Side-chain changes in a minibinder designed against the antiterminator GlpP

The surface that the binder covers on GlpP, the glycerol-3-phosphate responsive antiterminator, is made of strands and the loops and helices around them, and it mixes hydrophobic patches with charged and polar groups. The binder has 65 residues and three helices. All structures and outcomes here are computed, with no assay behind them.

Target sequence: MSNFIKEILERNPVIPAIKDEKGFQKALMEESEIVFILTSNLFNIKGMVEELKEKGKIVFVHADLVEGLSHSTYALEYLIKNTELDGIISTKYNLIKTAKKLNVRVIQRFFLLDSISLENSLKYARETKPDAVEILPGLMPKIIKRLSNELNLPVIAGGLITDKEDIMNALGAGASGVSTTKTQLWDV

Starting binder: ESFFDELRKVFEGNPEFSPFWEDLREFVQAYREFREANRDDDDDDDDDAFDELLDKFDRYFARYE

Structure prediction before any mutation:
């Protein structure tokens, strides 16, 4: 069962996650086909997306972390219609559903804090059917393996990735990709 | 389930993450209390408070992601 995100990540599984200006400038020079804009604001989001698209990137925006934008479905629709983003990332169930209705790609982001949150992530991902799931923290190989086996969706490991070994462990456990803000890890 | 305890053991000796652990413990406790109090349902007021908790997790993880 091939999908768009999984095919991209098979070529390069490390996803630059942009959290500041230095990360943004480095991401413009990277070979990665896909980037995440993790933090942004009302003033810079359109320009950031535009510059990344000019470099041929597939751009996902973390909709919950655009400062100055509410988390309403109206604000999400405005973001989608006024930027050239390819998809959104959100922890919010209703924003994922709204983005799907608006025909953009979606990554549903889950914090896995205990067994109940794990079971809920399986339930909600099956209901919303996102293009991929991102799980945090990213350093739980047994959990990655379970989600990869039980979901028919790409699993992206994010959060607290500190070195190349962490990346290899996540991929070896079955993650389709790893997102990180640590720019030194983007060249691996 | 002690995902937090296992993760804590991996990072406890890392000074980069020291301020993170106390806040994360508090967030995990708040998350569990929200879930227990609102087990089921349909309570829309809880969605707003829960959304704020998710935003706090996102900002803390963005620092270390």
């Amino acid at each position: 069962m091939s999908n768009f995100i999984k095919e991209i990540l098979e070529r390069n599984p490390v996803i630059p996650a942009i959290k500041d200006e230095k990360g943004f400038q480095k991401a413009l020079m990277e070979e990665s086909e896909i980037v995440f804009i993790l933090t942004s604001n009302l003033f810079n989001i359109k320009g950031m997306v535009e510059e990344l698209k000019e470099k041929g990137k597939i751009v996902f925006v973390h909709a919950d972390l655009v400062e100055g934008l509410s988390h309403s479905t109206y604000a999400l629709e405005y973001l989608i219609k006024n930027t050239e983003l390819d998809g959104i990332i959100s922890t919010k169930y209703n924003l994922i559903k709204t983005a799907k209705k608006l025909n953009v790609r979606v990554i549903q982001r889950f914090f896995l804090l205990d067994s109940i949150s794990l079971e809920n992530s399986l339930k909600y991902a099956r209901e919303t059917k996102p293009d991929a799931v991102e799980i945090l923290p990213g350093l739980m190989p047994k959990i990655i393996k379970r989600l990869s086996n039980e979901l028919n969706l790409p699993v992206i490991a994010g959060g607290l990735i500190t070195d190349k070994e962490d990346i290899m462990n996540a991929l070896g456990a079955g993650a389709s990709g790893v997102s990180t803000t640590k720019t030194q890890l983007w060249d691996v | 389930e002690s995902f937090f305890d296992e993760l804590r053991k991996v990072f406890e000796g890392n000074p980069e993450f020291s301020p993170f652990w106390e806040d994360l413990r508090e967030f995990v406790q708040a998350y569990r209390e929200f879930r227990e109090a609102n087990r089921d349902d349909d309570d829309d007021d809880d969605d707003d408070a829960f959304d704020e908790l998710l935003d706090k997790f996102d900002r803390y993880f963005a620092r270390y992601e």

Each mutant is built on the current lead, initially the starting design, and compared with it. Mutations are always in the binder.

The first mutant, V10I with L24F and E65D, has improved predicted affinity and becomes the lead. The larger I10 and F24 reach target L139 and L113, which their predecessors did not steadily contact. At the binder's C-terminus, the shorter D65 gives up a salt bridge with target R109 but also escapes the like charge of E134. Added hydrophobic contact may explain the gain, though no mutation is tested alone.

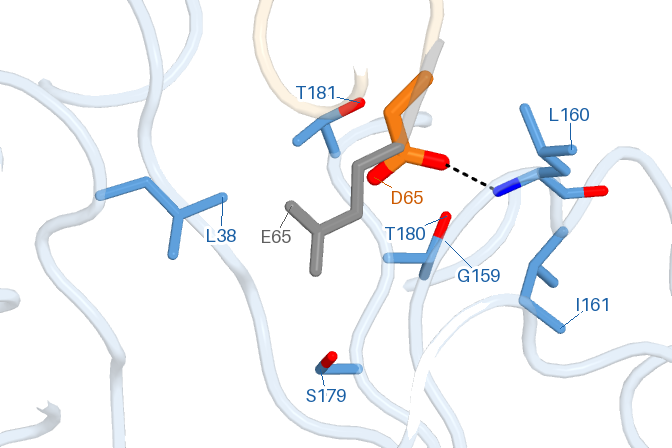
E65D beside target G159, L160 and T181, with the old side chain gray, the new one orange and target residues blue, as in all close-ups. Here and below, any dashes link polar atoms that lie close in one sampled model; the text counts only contacts that most of the models share.

Combining D45Q, F57L, A62L and Y64F is estimated to boost binding, and all four are carried forward. On helix 3, L62 reaches target L38 and T39, which alanine did not, and F64 settles against target L160, which tyrosine only grazed. L57 keeps target F111 but releases L113, while Q45 makes no steady contact. Better nonpolar packing is a plausible cause.

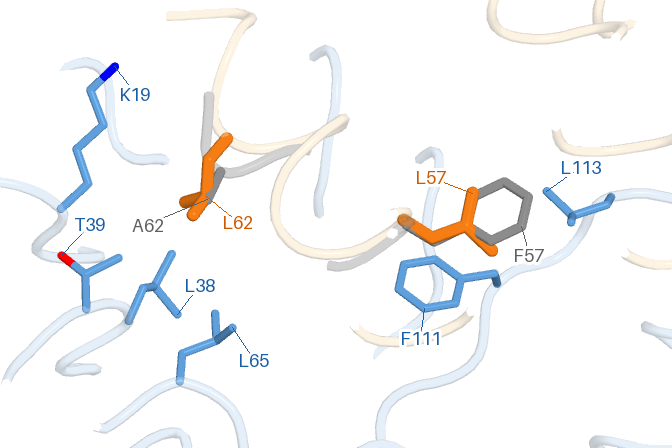
A62L and F57L with target K19, L38, T39, F111 and L113.

A binder carrying F3N and D46Y underperforms the lead in predicted binding. On helix 1, F3 lay among target L112, L113, L118, M140 and I143, whereas the small, polar asparagine engages only D114. Leaving this hydrophobic pocket empty probably costs more than loop residue Y46 gains against target Y93.

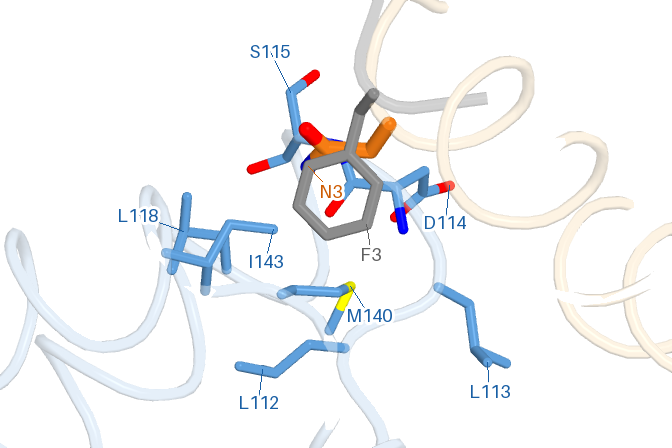
F3N amid target L112, L113, D114, L118, M140 and I143.

D44E and D58N together make the binder a better predicted partner, and both are kept. On helix 3, D58 formed a salt bridge with target R109 but sat close to the acidic D64. Neutral asparagine hydrogen-bonds to both and retains the bond to target H62, so an amide seems to suit this site of mixed charge. The longer E44 may also contribute, reaching from its loop to hydrogen-bond with target Y124.

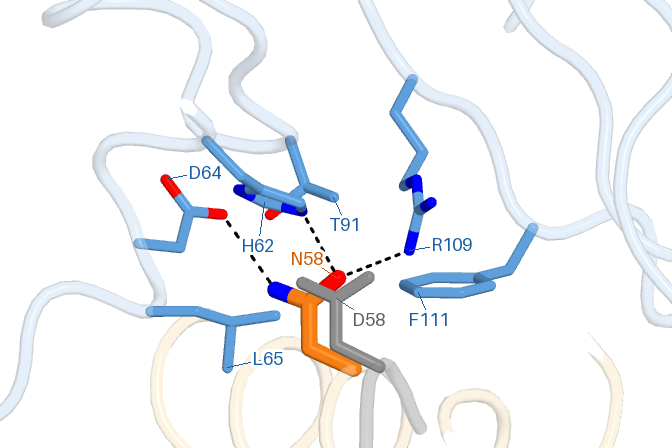
D58N with target H62, D64, R109 and F111.

The variant with E6Y and E16Q is likely to bind about as well as the current lead, which stays. Y6 extends helix 1's contact from target M140 to K142 and I143, while Q16 trades a salt bridge with target K182 for contact with T162. Gain and loss may cancel, or both may matter little.

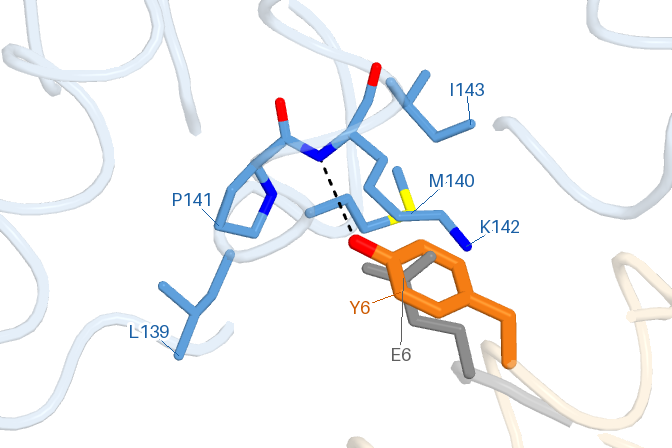
E6Y beside target M140, K142 and I143.

When Y31N, E44K, L62Y and D65Y are modelled, the complex is strongly destabilized. On helix 2, N31 loses the tyrosine's contacts with target D114, I116, S117 and N120. K44 leaves target Y124 for Y93, and Y62 loses target L38 and L65. Y65 touches more of the target than aspartate did, though without a salt bridge to R109, so a broader footprint at one position evidently does not ensure a better design.

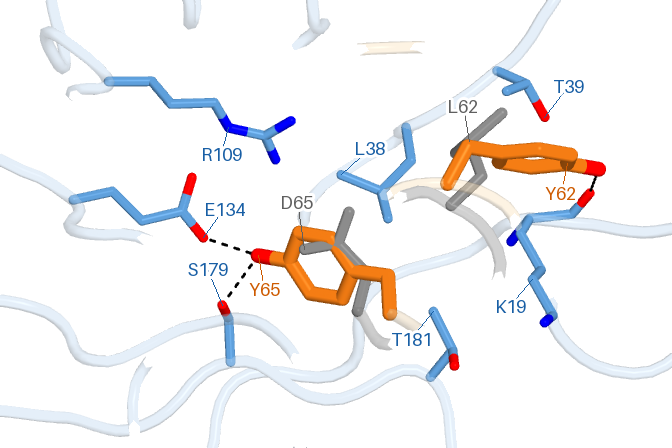
D65Y and L62Y with target K19, L38, T39, R109, E134 and T181.

With L7V and R32K, predicted affinity is essentially retained, and the lead is unchanged. The shorter V7 only brushes target P137 and M140, where leucine packed, and K32 lacks the arginine's salt bridge to target D114. Neither interaction appears essential.

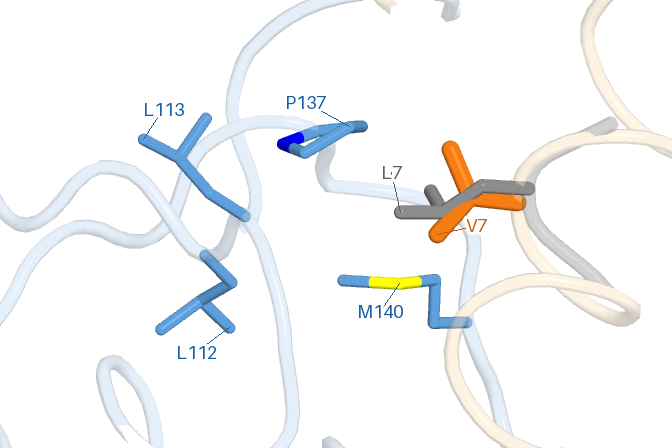
L7V near target P137 and M140.

The set E16I, F24L and L62I is estimated to diminish binding. I16 loses the salt bridge to target K182, L24 scarcely reaches L113, and the beta-branched I62 loses L38 and the backbone hydrogen bond to K19. Since the same salt bridge was lost earlier without net harm, positions 24 and 62 are the likelier causes.

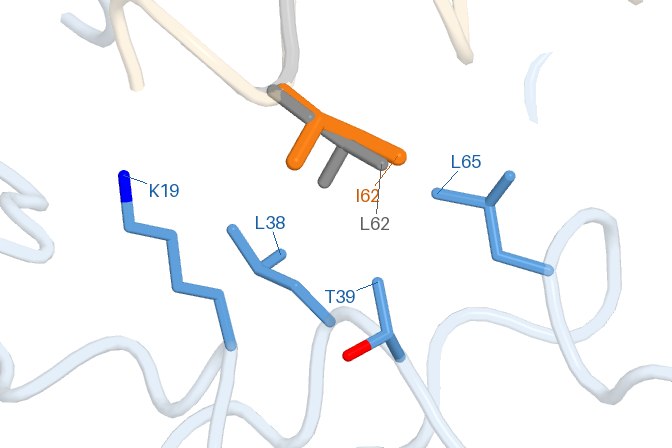
L62I with target K19, L38, T39 and L65.

The binder bearing F4V and Y60F is predicted to outperform the lead and replaces it. V4 rests against target D114, whereas phenylalanine only grazed L113, and binder E1 now contacts D114 and hydrogen-bonds to S115. A smaller residue may let the start of helix 1 sit closer. Position 60 has no steady target contact in either form, so contacts cannot explain any part it plays.

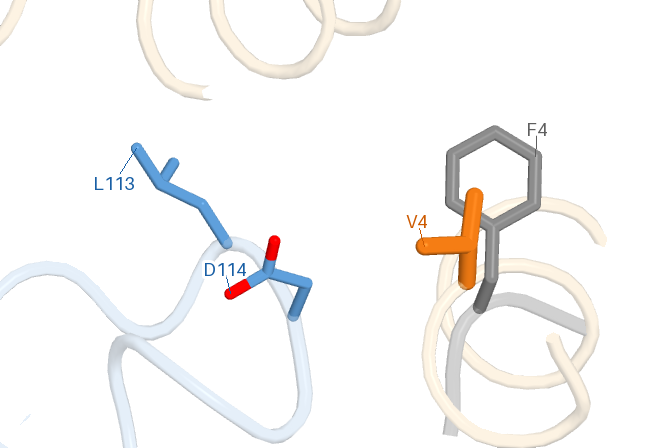
F4V beside target L113 and D114.

Together, E1K, N58Y, L62V and R63E make predicted binding far worse. K1 loses the hydrogen bonds to target S115. Y58 packs widely and keeps a bond to target R109, but loses those to H62 and D64, and V62 no longer reaches target L38, T39 or L65. Position 63 stays marginal. The aromatic bulk at 58 apparently cannot offset the lost polar pairing and packing.

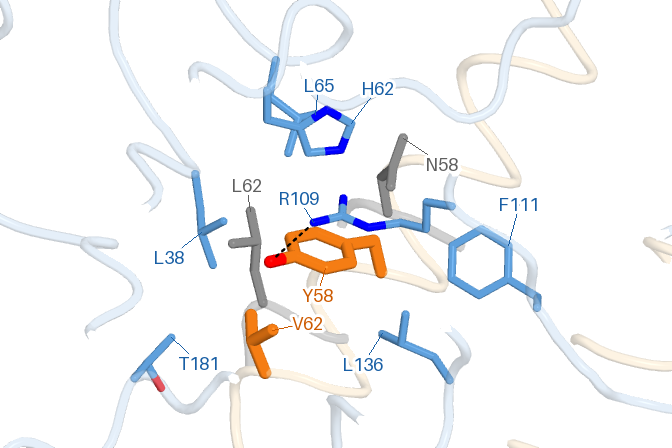
N58Y and L62V with target L38, H62, L65, R109 and F111.

The L7Y, F61M and D65E variant is expected to bind less tightly than the current lead. Y7 adds contact with target L112, but methionine at 61 loses the phenylalanine's reach to L160. Where D65 was only loosely engaged, E65 forms a salt bridge with target R109 and again approaches the acidic E134. That repulsion, the lost ring, or loosened contact between the binder's N-terminus and target D114 could each contribute.

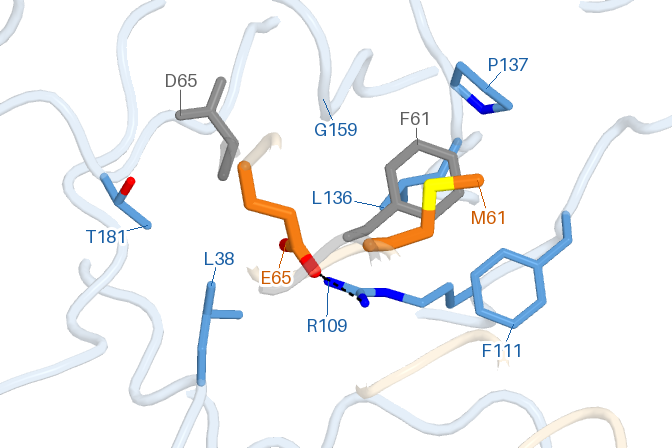
D65E and F61M with target R109, F111, L136, P137 and T181.

Modelling E1M, F3T, F17P and D51Q yields a much less stable complex. T3 retains only target L113 from the phenylalanine's pocket, P17 loses L160 and T162, and M1 loses S115. Q51 gains hydrogen bonds to target K92, but these seem poor compensation for removing aromatic packing at both sites.

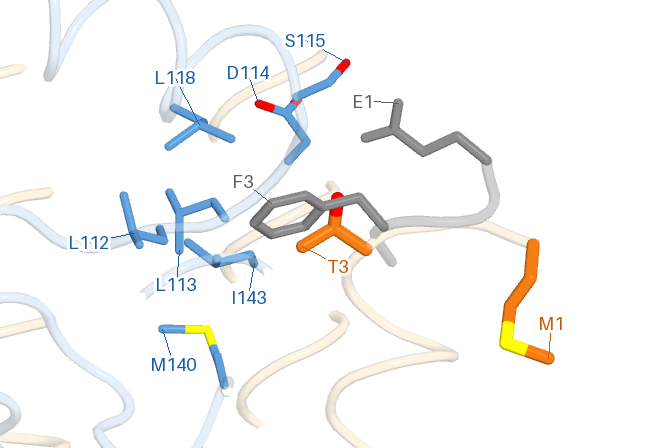
F3T and E1M with target L113, D114, S115, L118, M140 and I143.

Predicted affinity falls steeply with I10L, F11M, E16F and L62F. L10 keeps target L139 but loses M140, M11 pulls back from L160, and F16 exchanges the K182 salt bridge for contact with T162. Like tyrosine before it, F62 packs against target K19 and T39 but misses L38 and L65. Every new residue is hydrophobic, which suggests that shape matters as well as nonpolar character.

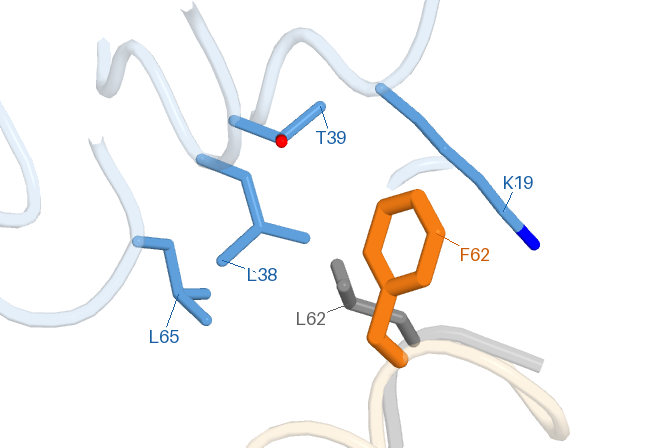
L62F with target K19, L38, T39 and L65.

Introducing I10N, F24L and Y31R is estimated to weaken binding greatly. Polar N10 loses target M140 and hardly meets L139, while L24 still contacts L113. R31 hydrogen-bonds to the backbone of target F111 and keeps S117, but abandons L113, D114 and N120. Lost packing at positions 10 and 31 is the likeliest explanation.

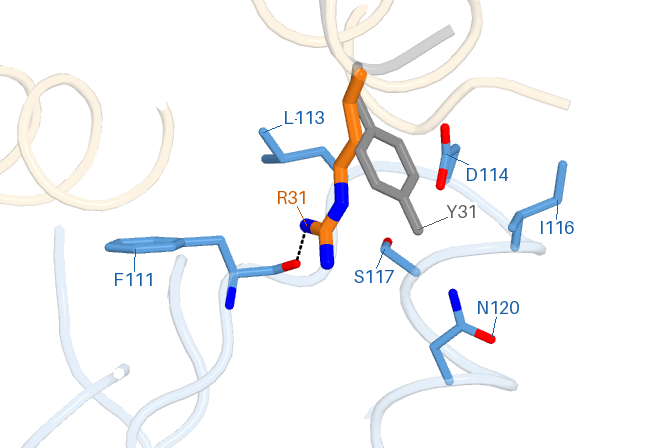
Y31R with target F111, L113, D114, S117 and N120.

A binder with S2T and R59L matches the lead in predicted binding and is not carried forward. Neither original residue steadily contacts the target, and of the replacements only L59 approaches it, brushing target L65. This fits a peripheral role for both positions.

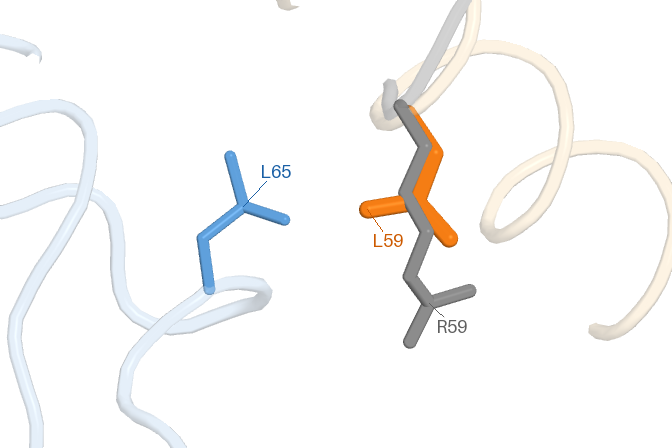
R59L near target L65.

The best design overall is therefore the lead established by F4V and Y60F, which also carries V10I, L24F, D44E, D45Q, F57L, D58N, A62L, Y64F and E65D. It is predicted to bind far better than the starting design, through a confidently modelled interface.

Final binder: ESFVDELRKIFEGNPEFSPFWEDFREFVQAYREFREANRDDDDEQDDDAFDELLDKLNRFFLRFD

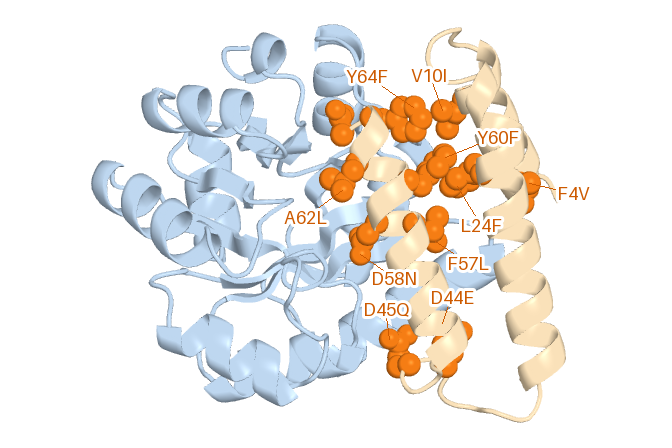
The final complex, with the target pale blue, the binder pale orange and side chains that differ from the start as orange spheres.

Because the mutations came in groups, preferences at single positions remain inferences. The predictions favor well-fitted hydrophobic side chains on the target's nonpolar patches. Binder F3 fills the pocket around target L112, L118, M140 and I143, with a small residue beside it at position 4, and I10 covers target L139 and M140. Binder F24 and Y31 meet target L113, the tyrosine also bonding to N120. Phenylalanines at binder positions 11, 17, 61 and 64 gather around target L160, and leucine at 62 spans target L38, T39 and L65.

At polar sites, the predictions favor a neutral amide at binder position 58, between target H62, D64 and R109, glutamates at 1 and 44 for hydrogen bonds to target S115 and Y124, and, more tentatively, a short aspartate at 65. Binder positions 2, 6, 32 and 59 appear tolerant of the changes tried. The predictions disfavor small polar residues at 3 and 10, replacing the tyrosine at 31, a ring at 58, and aromatic or beta-branched residues at 62.